Engineer: The target is a YbaB/EbfC family nucleoid-associated protein from Williamsia herbipolensis: MDLDAIRRSAQQEVAERLAGLAETMAEATRLREQAMSSTASAASRDGMIEIWVNATGTVIRTDLDPDTFRDRRPDELAAEITEVAQAAASIVRGQVEATLAEIRALADPGDLMGKAAALPGFDSLTTAPTPSTDPPESDRRRFR

The starting design is a 70-residue minibinder: SESPAERAFRSLARQLAGFFRLLGEAYPDDGAFRAFLRGLRRAAARRRGVPEEDVTDEEIAELFLRALRA

The predicted pose of the binder on its target:
């Protein structure tokens, strides 16, 4: 039995798992950054009011055509601005959710958990405490 | 002083901690994944002898990486 060959094969398998994980993490991170940089806009029916929002739905730009004031009362204008802002926020929420869906298609926590659970010793790290050989102390001072 | 290998491990752990947070955002209703992360946090707390709230997300990721390398 060649113990060095067995060790090299095991090391290669770990390296491949870590490289695959790193690639998935990098792509998922890129998609998240793309989502966080998303903007959207909406306009009133006549196109005279346009509002832009960032990924959190915060207004970043408002455009009012000079003719916006011609046939509108102040209360009508205020209501339209509110409606357009809400519509823009709804659009960007959809864009962010679509990107999260792409991330879900790329990465599955069930696969990650399944691979971890198959590893030797993982259960001892997560499922049961390691018994202490030291005498018990108060909760905040168990041992040195 | 920190070796290049130690620096690379900590960098990977930070990336993985961010990835765990991202998965939580992408799968907000996955109770099994939340329980998995809580189990890692509990284990990390036991190893350090501290309350779970004192465990950082990076420490959770480090524990996971050590398990992968074992």

How does it sit?

Analyst: The structures and the effects of every edit are computed predictions, not measurements. Three binder helices meet a largely helical, hydrophobic surface. From the first, F19 lies against target T24, M25, A28 and A107, and E25 forms a salt bridge with target R32. Y27, in the following loop, hydrogen-bonds to the target's backbone. The second helix lays F33 and F36 across target P109, M113, A116 and F122, while the third brings F64 to target L112 and A116, and L68 to target L18 and L119.

Engineer: With that binder as the parent, what does G39R do?

Analyst: It ranks about the same, so it isn't kept. Glycine has no steady contact, whereas arginine forms a salt bridge with target D123 and a hydrogen bond to T126. The cost of desolvating and ordering a long side chain may offset those gains.

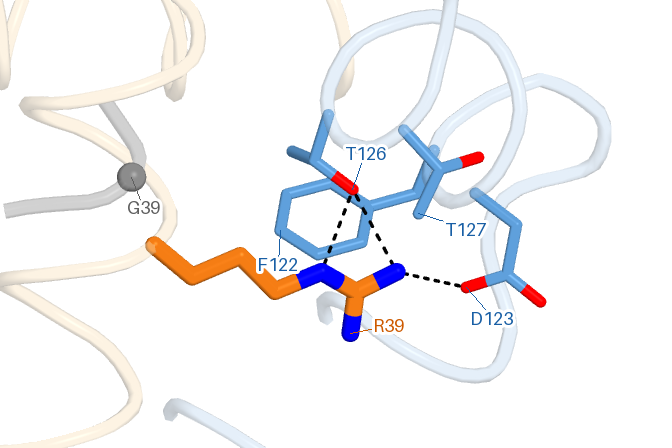
G39R, with the old side chain in gray, the new one in orange, and target F122, D123, T126 and T127 in blue. Here and below, any dashes link polar atoms that lie close in one sampled model; the text counts only contacts that most of the models share.

Engineer: What about Y27L with F36S?

Analyst: Predicted binding is far weaker, and the binder can't be placed reliably. Leucine lacks the hydroxyl of Y27, which hydrogen-bonds to the backbone of target R104 and A107. Serine lacks the ring that covers target M113, A116 and F122. Either loss could be responsible.

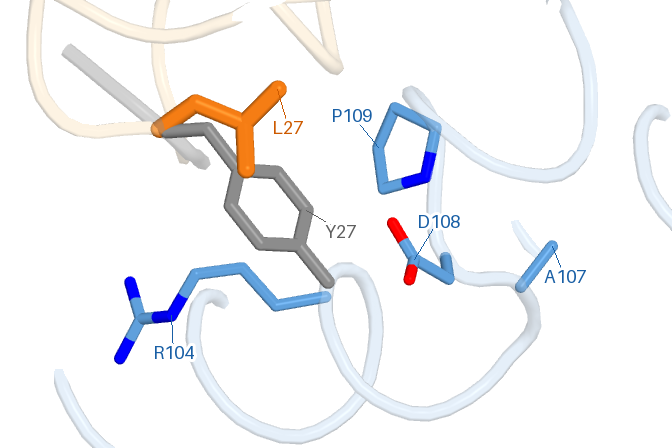
Y27L beside target R104, A107, D108 and P109.

Engineer: And Q15L with F33E?

Analyst: The pair ranks far lower, with no dependable pose. In the parent, Q15 touches target M25, and F33 rests on target P109 and M113. A carboxylate on that nonpolar patch is plausibly costly, though the edits aren't separated.

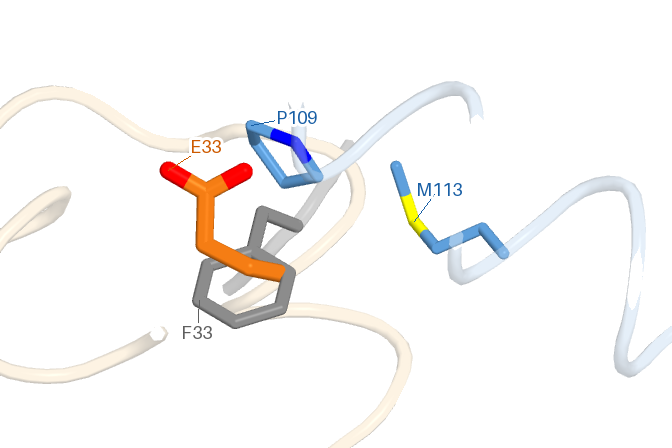
F33E laid onto the parent's pose, near target P109 and M113.

Engineer: How do E25M and L68E fare together?

Analyst: Predicted affinity is far lower, and the pose is uncertain. One edit removes the charge that pairs with target R32. The other puts a charge where leucine meets target L18 and L119. Both could hurt.

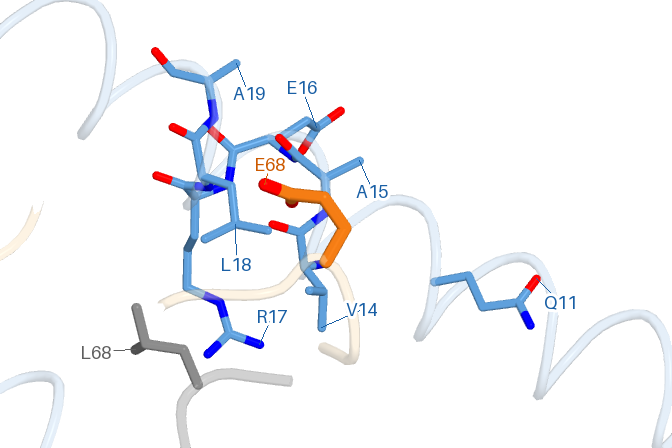
L68E overlaid on the parent's pose, with target residues including V14, R17 and L18.

Engineer: What happens with L23T and F64Y?

Analyst: This variant is predicted to bind far more weakly, with no clear placement. Threonine is shorter and more polar than the leucine lying against target A107 and P109. Tyrosine adds a hydroxyl to the ring on target L112 and A116. This round alone can't apportion the loss.

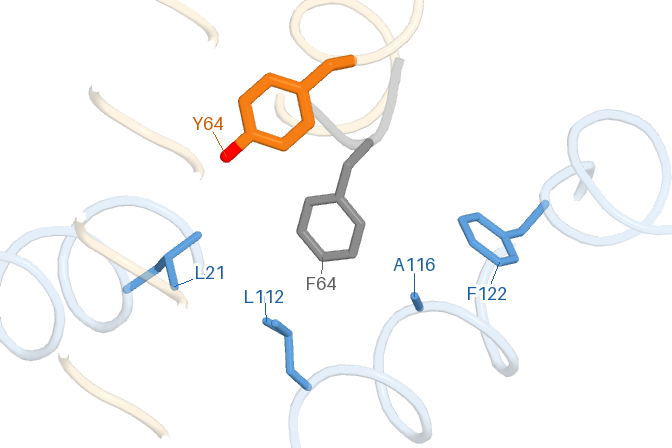
F64Y superimposed on the parent's pose, among target L21, L112, A116 and F122.

Engineer: And F36I by itself?

Analyst: It ranks far lower and has no reliable pose. Isoleucine is still hydrophobic, so spanning target M113, A116 and F122 probably takes the reach and flat shape of the ring. That would fit the earlier variant containing F36S too.

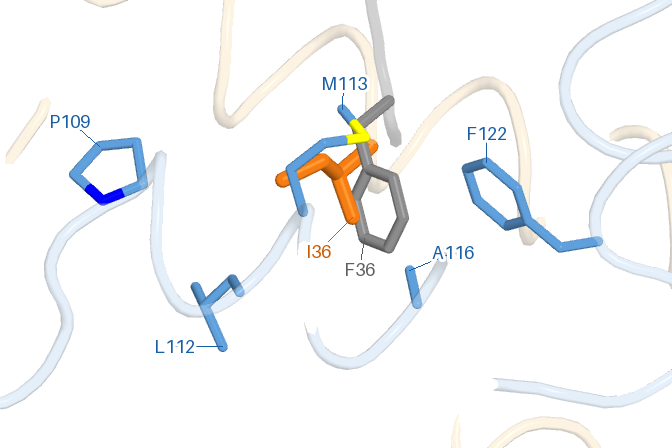
F36I with target P109, L112, M113, A116 and F122.

Engineer: What of F33R with R46V?

Analyst: Predicted binding is much weaker, and the arrangement is unresolved. Valine may not reach target P129 as R46 does, and arginine at binder position 33 brings charge to target P109 and M113. Variants with either charge there fare badly, suggesting a nonpolar preference, but each carries a second edit.

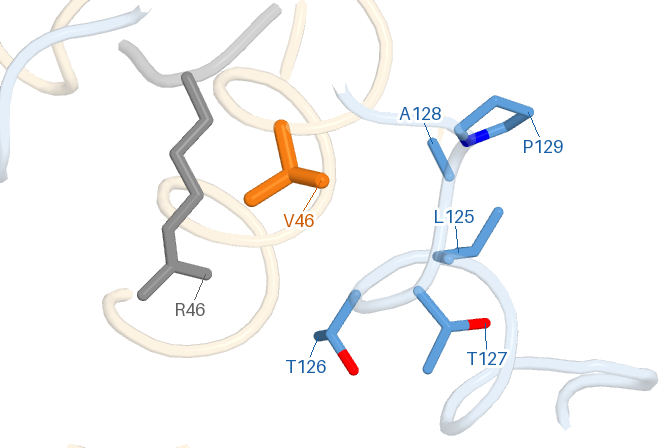
R46V alongside target L125 through P129.

Engineer: What does L22R do alone?

Analyst: Predicted affinity falls sharply, leaving no trustworthy pose. The parent's leucine fits among target A28, R32 and I103. Arginine would probably bury a positive charge there, close to the like charge of target R32.

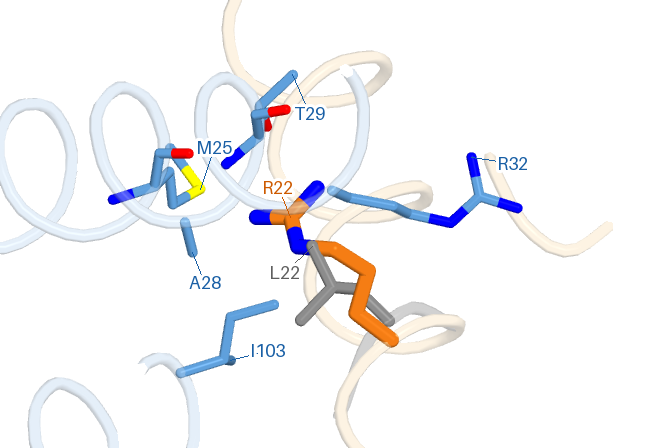
L22R laid onto the parent's pose, near target M25, A28, T29, R32 and I103.

Engineer: How about A35D and A43G?

Analyst: The ranking is essentially unchanged, so the parent stays. Binder position 35 has no steady contact with either side chain, and position 43 only grazes target L125 and T126 before and after. Their peripheral placement may explain the tolerance.

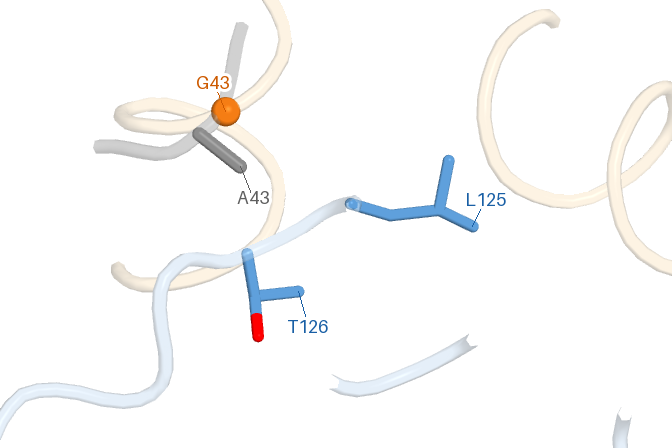
A43G next to target L125 and T126.

Engineer: And F19G with L40I?

Analyst: That design ranks far lower and can't be positioned with confidence. Glycine removes the ring lying on target T24, M25, A28 and A107, and may loosen the helix. L40I reshapes a side chain touching target F122. Losing the ring seems the likelier cause, but it isn't isolated.

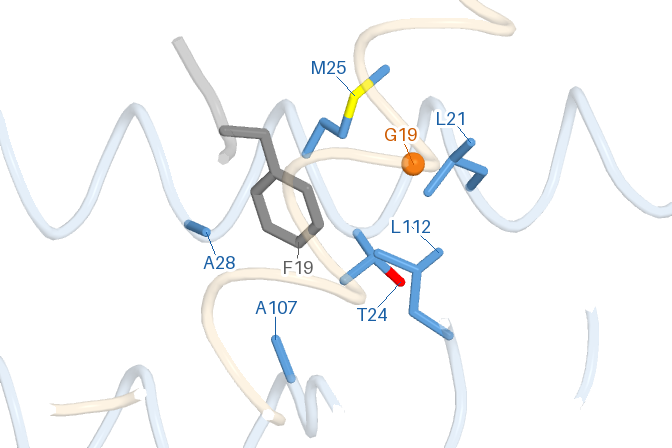
F19G overlaid on the parent's pose, with target L21, T24, M25, A28, A107 and L112.

Engineer: What comes of L68I and A70V?

Analyst: Predicted affinity holds about level, and neither is kept. Isoleucine preserves leucine's contacts with target L18 and L119. At the binder's end, alanine only brushes target P120 and valine finds no steady partner, so little seems at stake.

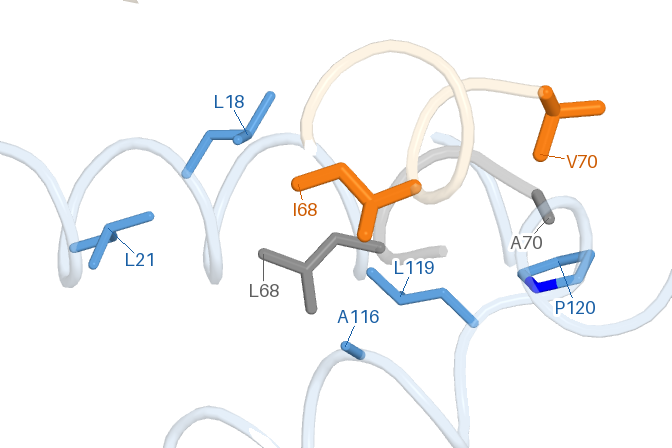
L68I and A70V with target L18, L21, A116, L119 and P120.

Engineer: What about A67L?

Analyst: It ranks about the same, leaving the starting design as the parent. Leucine keeps alanine's contact with target F122 and adds L125, which binder L63 stops touching. Binder F19, A32 and A43 also gain contacts, yet these bring no clear predicted benefit.

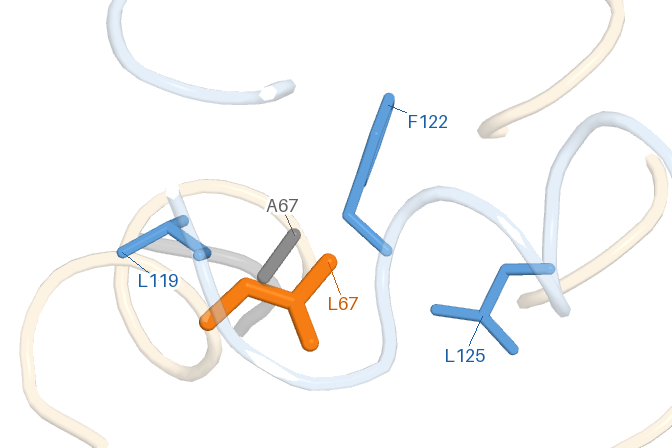
A67L beside target L119, F122 and L125.

Engineer: And F64Y on its own?

Analyst: It is predicted to bind more tightly and becomes the parent. The ring stays on target L112 and A116, and tyrosine adds a hydrogen bond to the backbone of L112, a plausible source of the gain. Binder F19 also reaches target L112, L68 makes a backbone hydrogen bond to target R17, and R69 meets target L18. The earlier loss with L23T and F64Y now points to L23T, alone or through the combination.

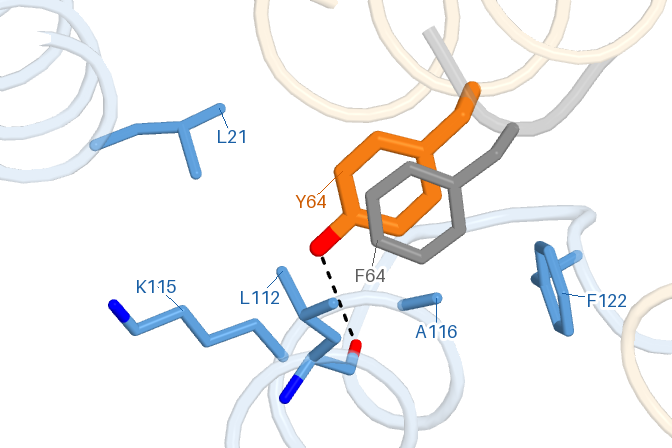
F64Y among target L21, L112, K115, A116 and F122.

Engineer: On that parent, what do A26L and R69M do?

Analyst: Predicted affinity is higher, and both carry forward. Binder A26 makes a backbone hydrogen bond to target R104, whereas leucine nestles against target L100, I103 and R104. Methionine touches target V14 and L18 just as arginine does, but without the charge. Both plausibly suit their nonpolar surroundings, so neither gets sole credit.

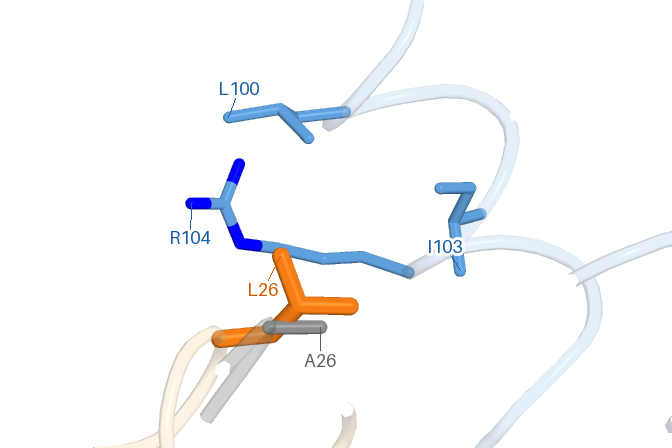
A26L with target L100, I103 and R104.

Engineer: How about Q15E with R34H?

Analyst: The pair ranks lower and is dropped. Binder position 15 still touches target M25, and position 34 has no steady contact either way. The pose shifts: binder L12 leaves target M25, and F19 and F20 leave target L112, although F33, L68 and A70 gain contacts. A charge beside the target's methionine may prompt the shift, but R34H can't be excluded.

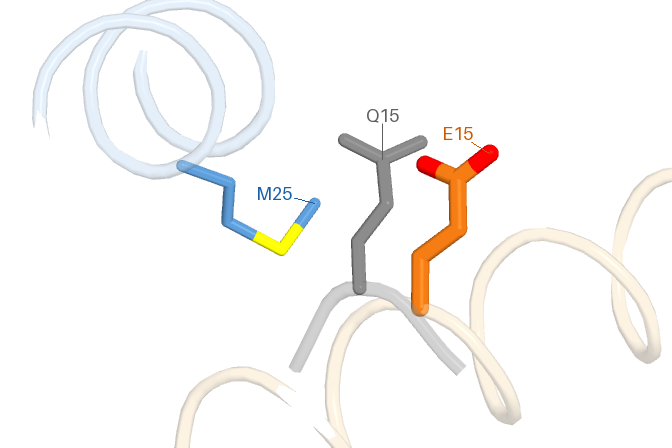
Q15E next to target M25.

Engineer: And L12V with Y27V?

Analyst: Predicted binding is far weaker. Neither valine holds a steady contact, so binder position 12 loses target M25, and position 27 loses target P109 and the hydrogen bonds to the backbone of R104 and A107. The binder shifts, gaining contacts with target I103 but pulling its F19 off target A107 and L112. Both variants lacking Y27 rank far lower, suggesting it matters, though neither isolates it.

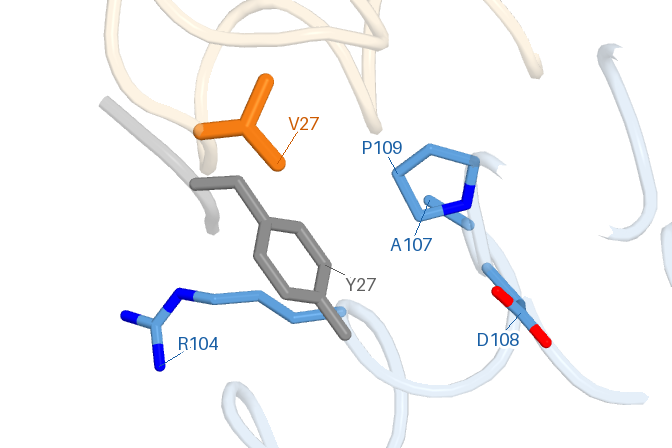
Y27V near target R104, A107, D108 and P109.

Engineer: What happens with G18P and A67L?

Analyst: This design ranks far below the parent. Binder position 18 has no steady contact before or after, while position 67 trades target F122 for L119. Binder F19 loses target L112, and L12 gains target L18. The contacts don't readily explain so large a drop. Since A67L is neutral on the starting design, proline disturbing the first helix is a reasonable suspicion.

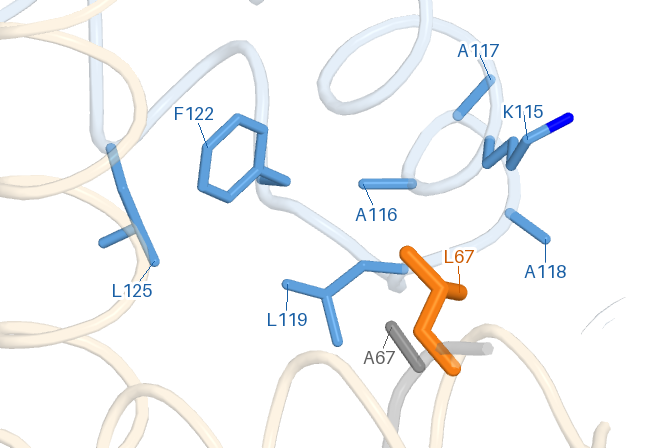
A67L with target K115 through L119, F122 and L125.

Engineer: What about G39R with A67I?

Analyst: Predicted binding is stronger, and both edits are kept. Where glycine has no steady partner, arginine lies along target F122 and T126 and hydrogen-bonds to T126. Isoleucine extends alanine's contact with target F122 to A116, L119 and L125. Binder F20, L40 and L68 lose contact with target L112, F122 and L119, respectively. Isoleucine may fill this hydrophobic patch better, but the neutral result for G39R comes from a different parent, so either edit could contribute.

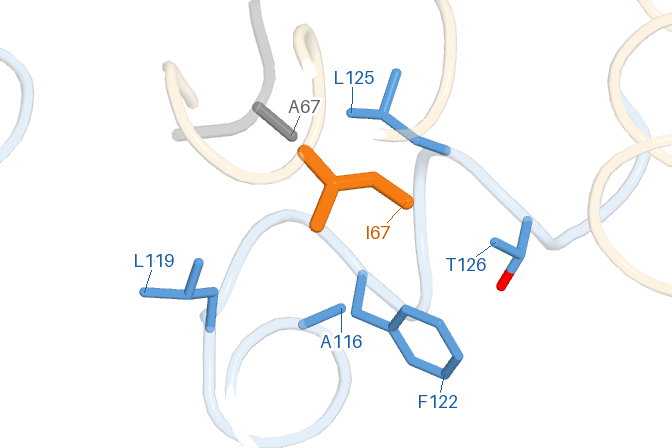
A67I among target A116, L119, F122, L125 and T126.

Engineer: Which design ranks highest overall?

Analyst: That one, carrying A26L, G39R, F64Y, A67I and R69M. It ranks far above the start, and its interface is predicted with confidence. Its sequence is: SESPAERAFRSLARQLAGFFRLLGELYPDDGAFRAFLRRLRRAAARRRGVPEEDVTDEEIAELYLRILMA

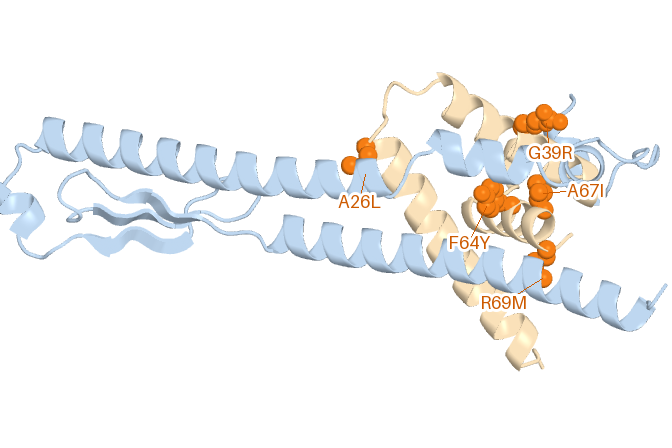
The whole final complex, with the target in pale blue, the binder in pale orange, and side chains that differ from the start as orange spheres.

Engineer: So what does this target want from a binder?

Analyst: The predictions favor a broad hydrophobic face with a few well-placed hydrogen bonds. Single edits give the clearest evidence: phenylalanine over isoleucine at binder position 36, against target M113, A116 and F122; leucine over arginine at 22, beside target R32; and tyrosine over phenylalanine at 64, where it bonds to the backbone of target L112.

Paired edits suggest, less firmly, keeping the binder's aromatic F19 and F33, nonpolar L23, and Y27 with its bonds to the target's backbone. They also support leucine or isoleucine at binder position 68, and E25 opposite target R32. The favored additions come in pairs: binder L26 and M69, reaching target L100 and I103 at one site and V14 and L18 at another, and binder R39 and I67, around target F122.

The predictions argue against putting charge into the nonpolar contacts, shrinking the aromatic anchors, and probably placing proline within the first helix. Peripheral binder positions 35, 43 and 70 tolerate the edits tried, and an extra contact, even a salt bridge, doesn't by itself guarantee higher predicted affinity.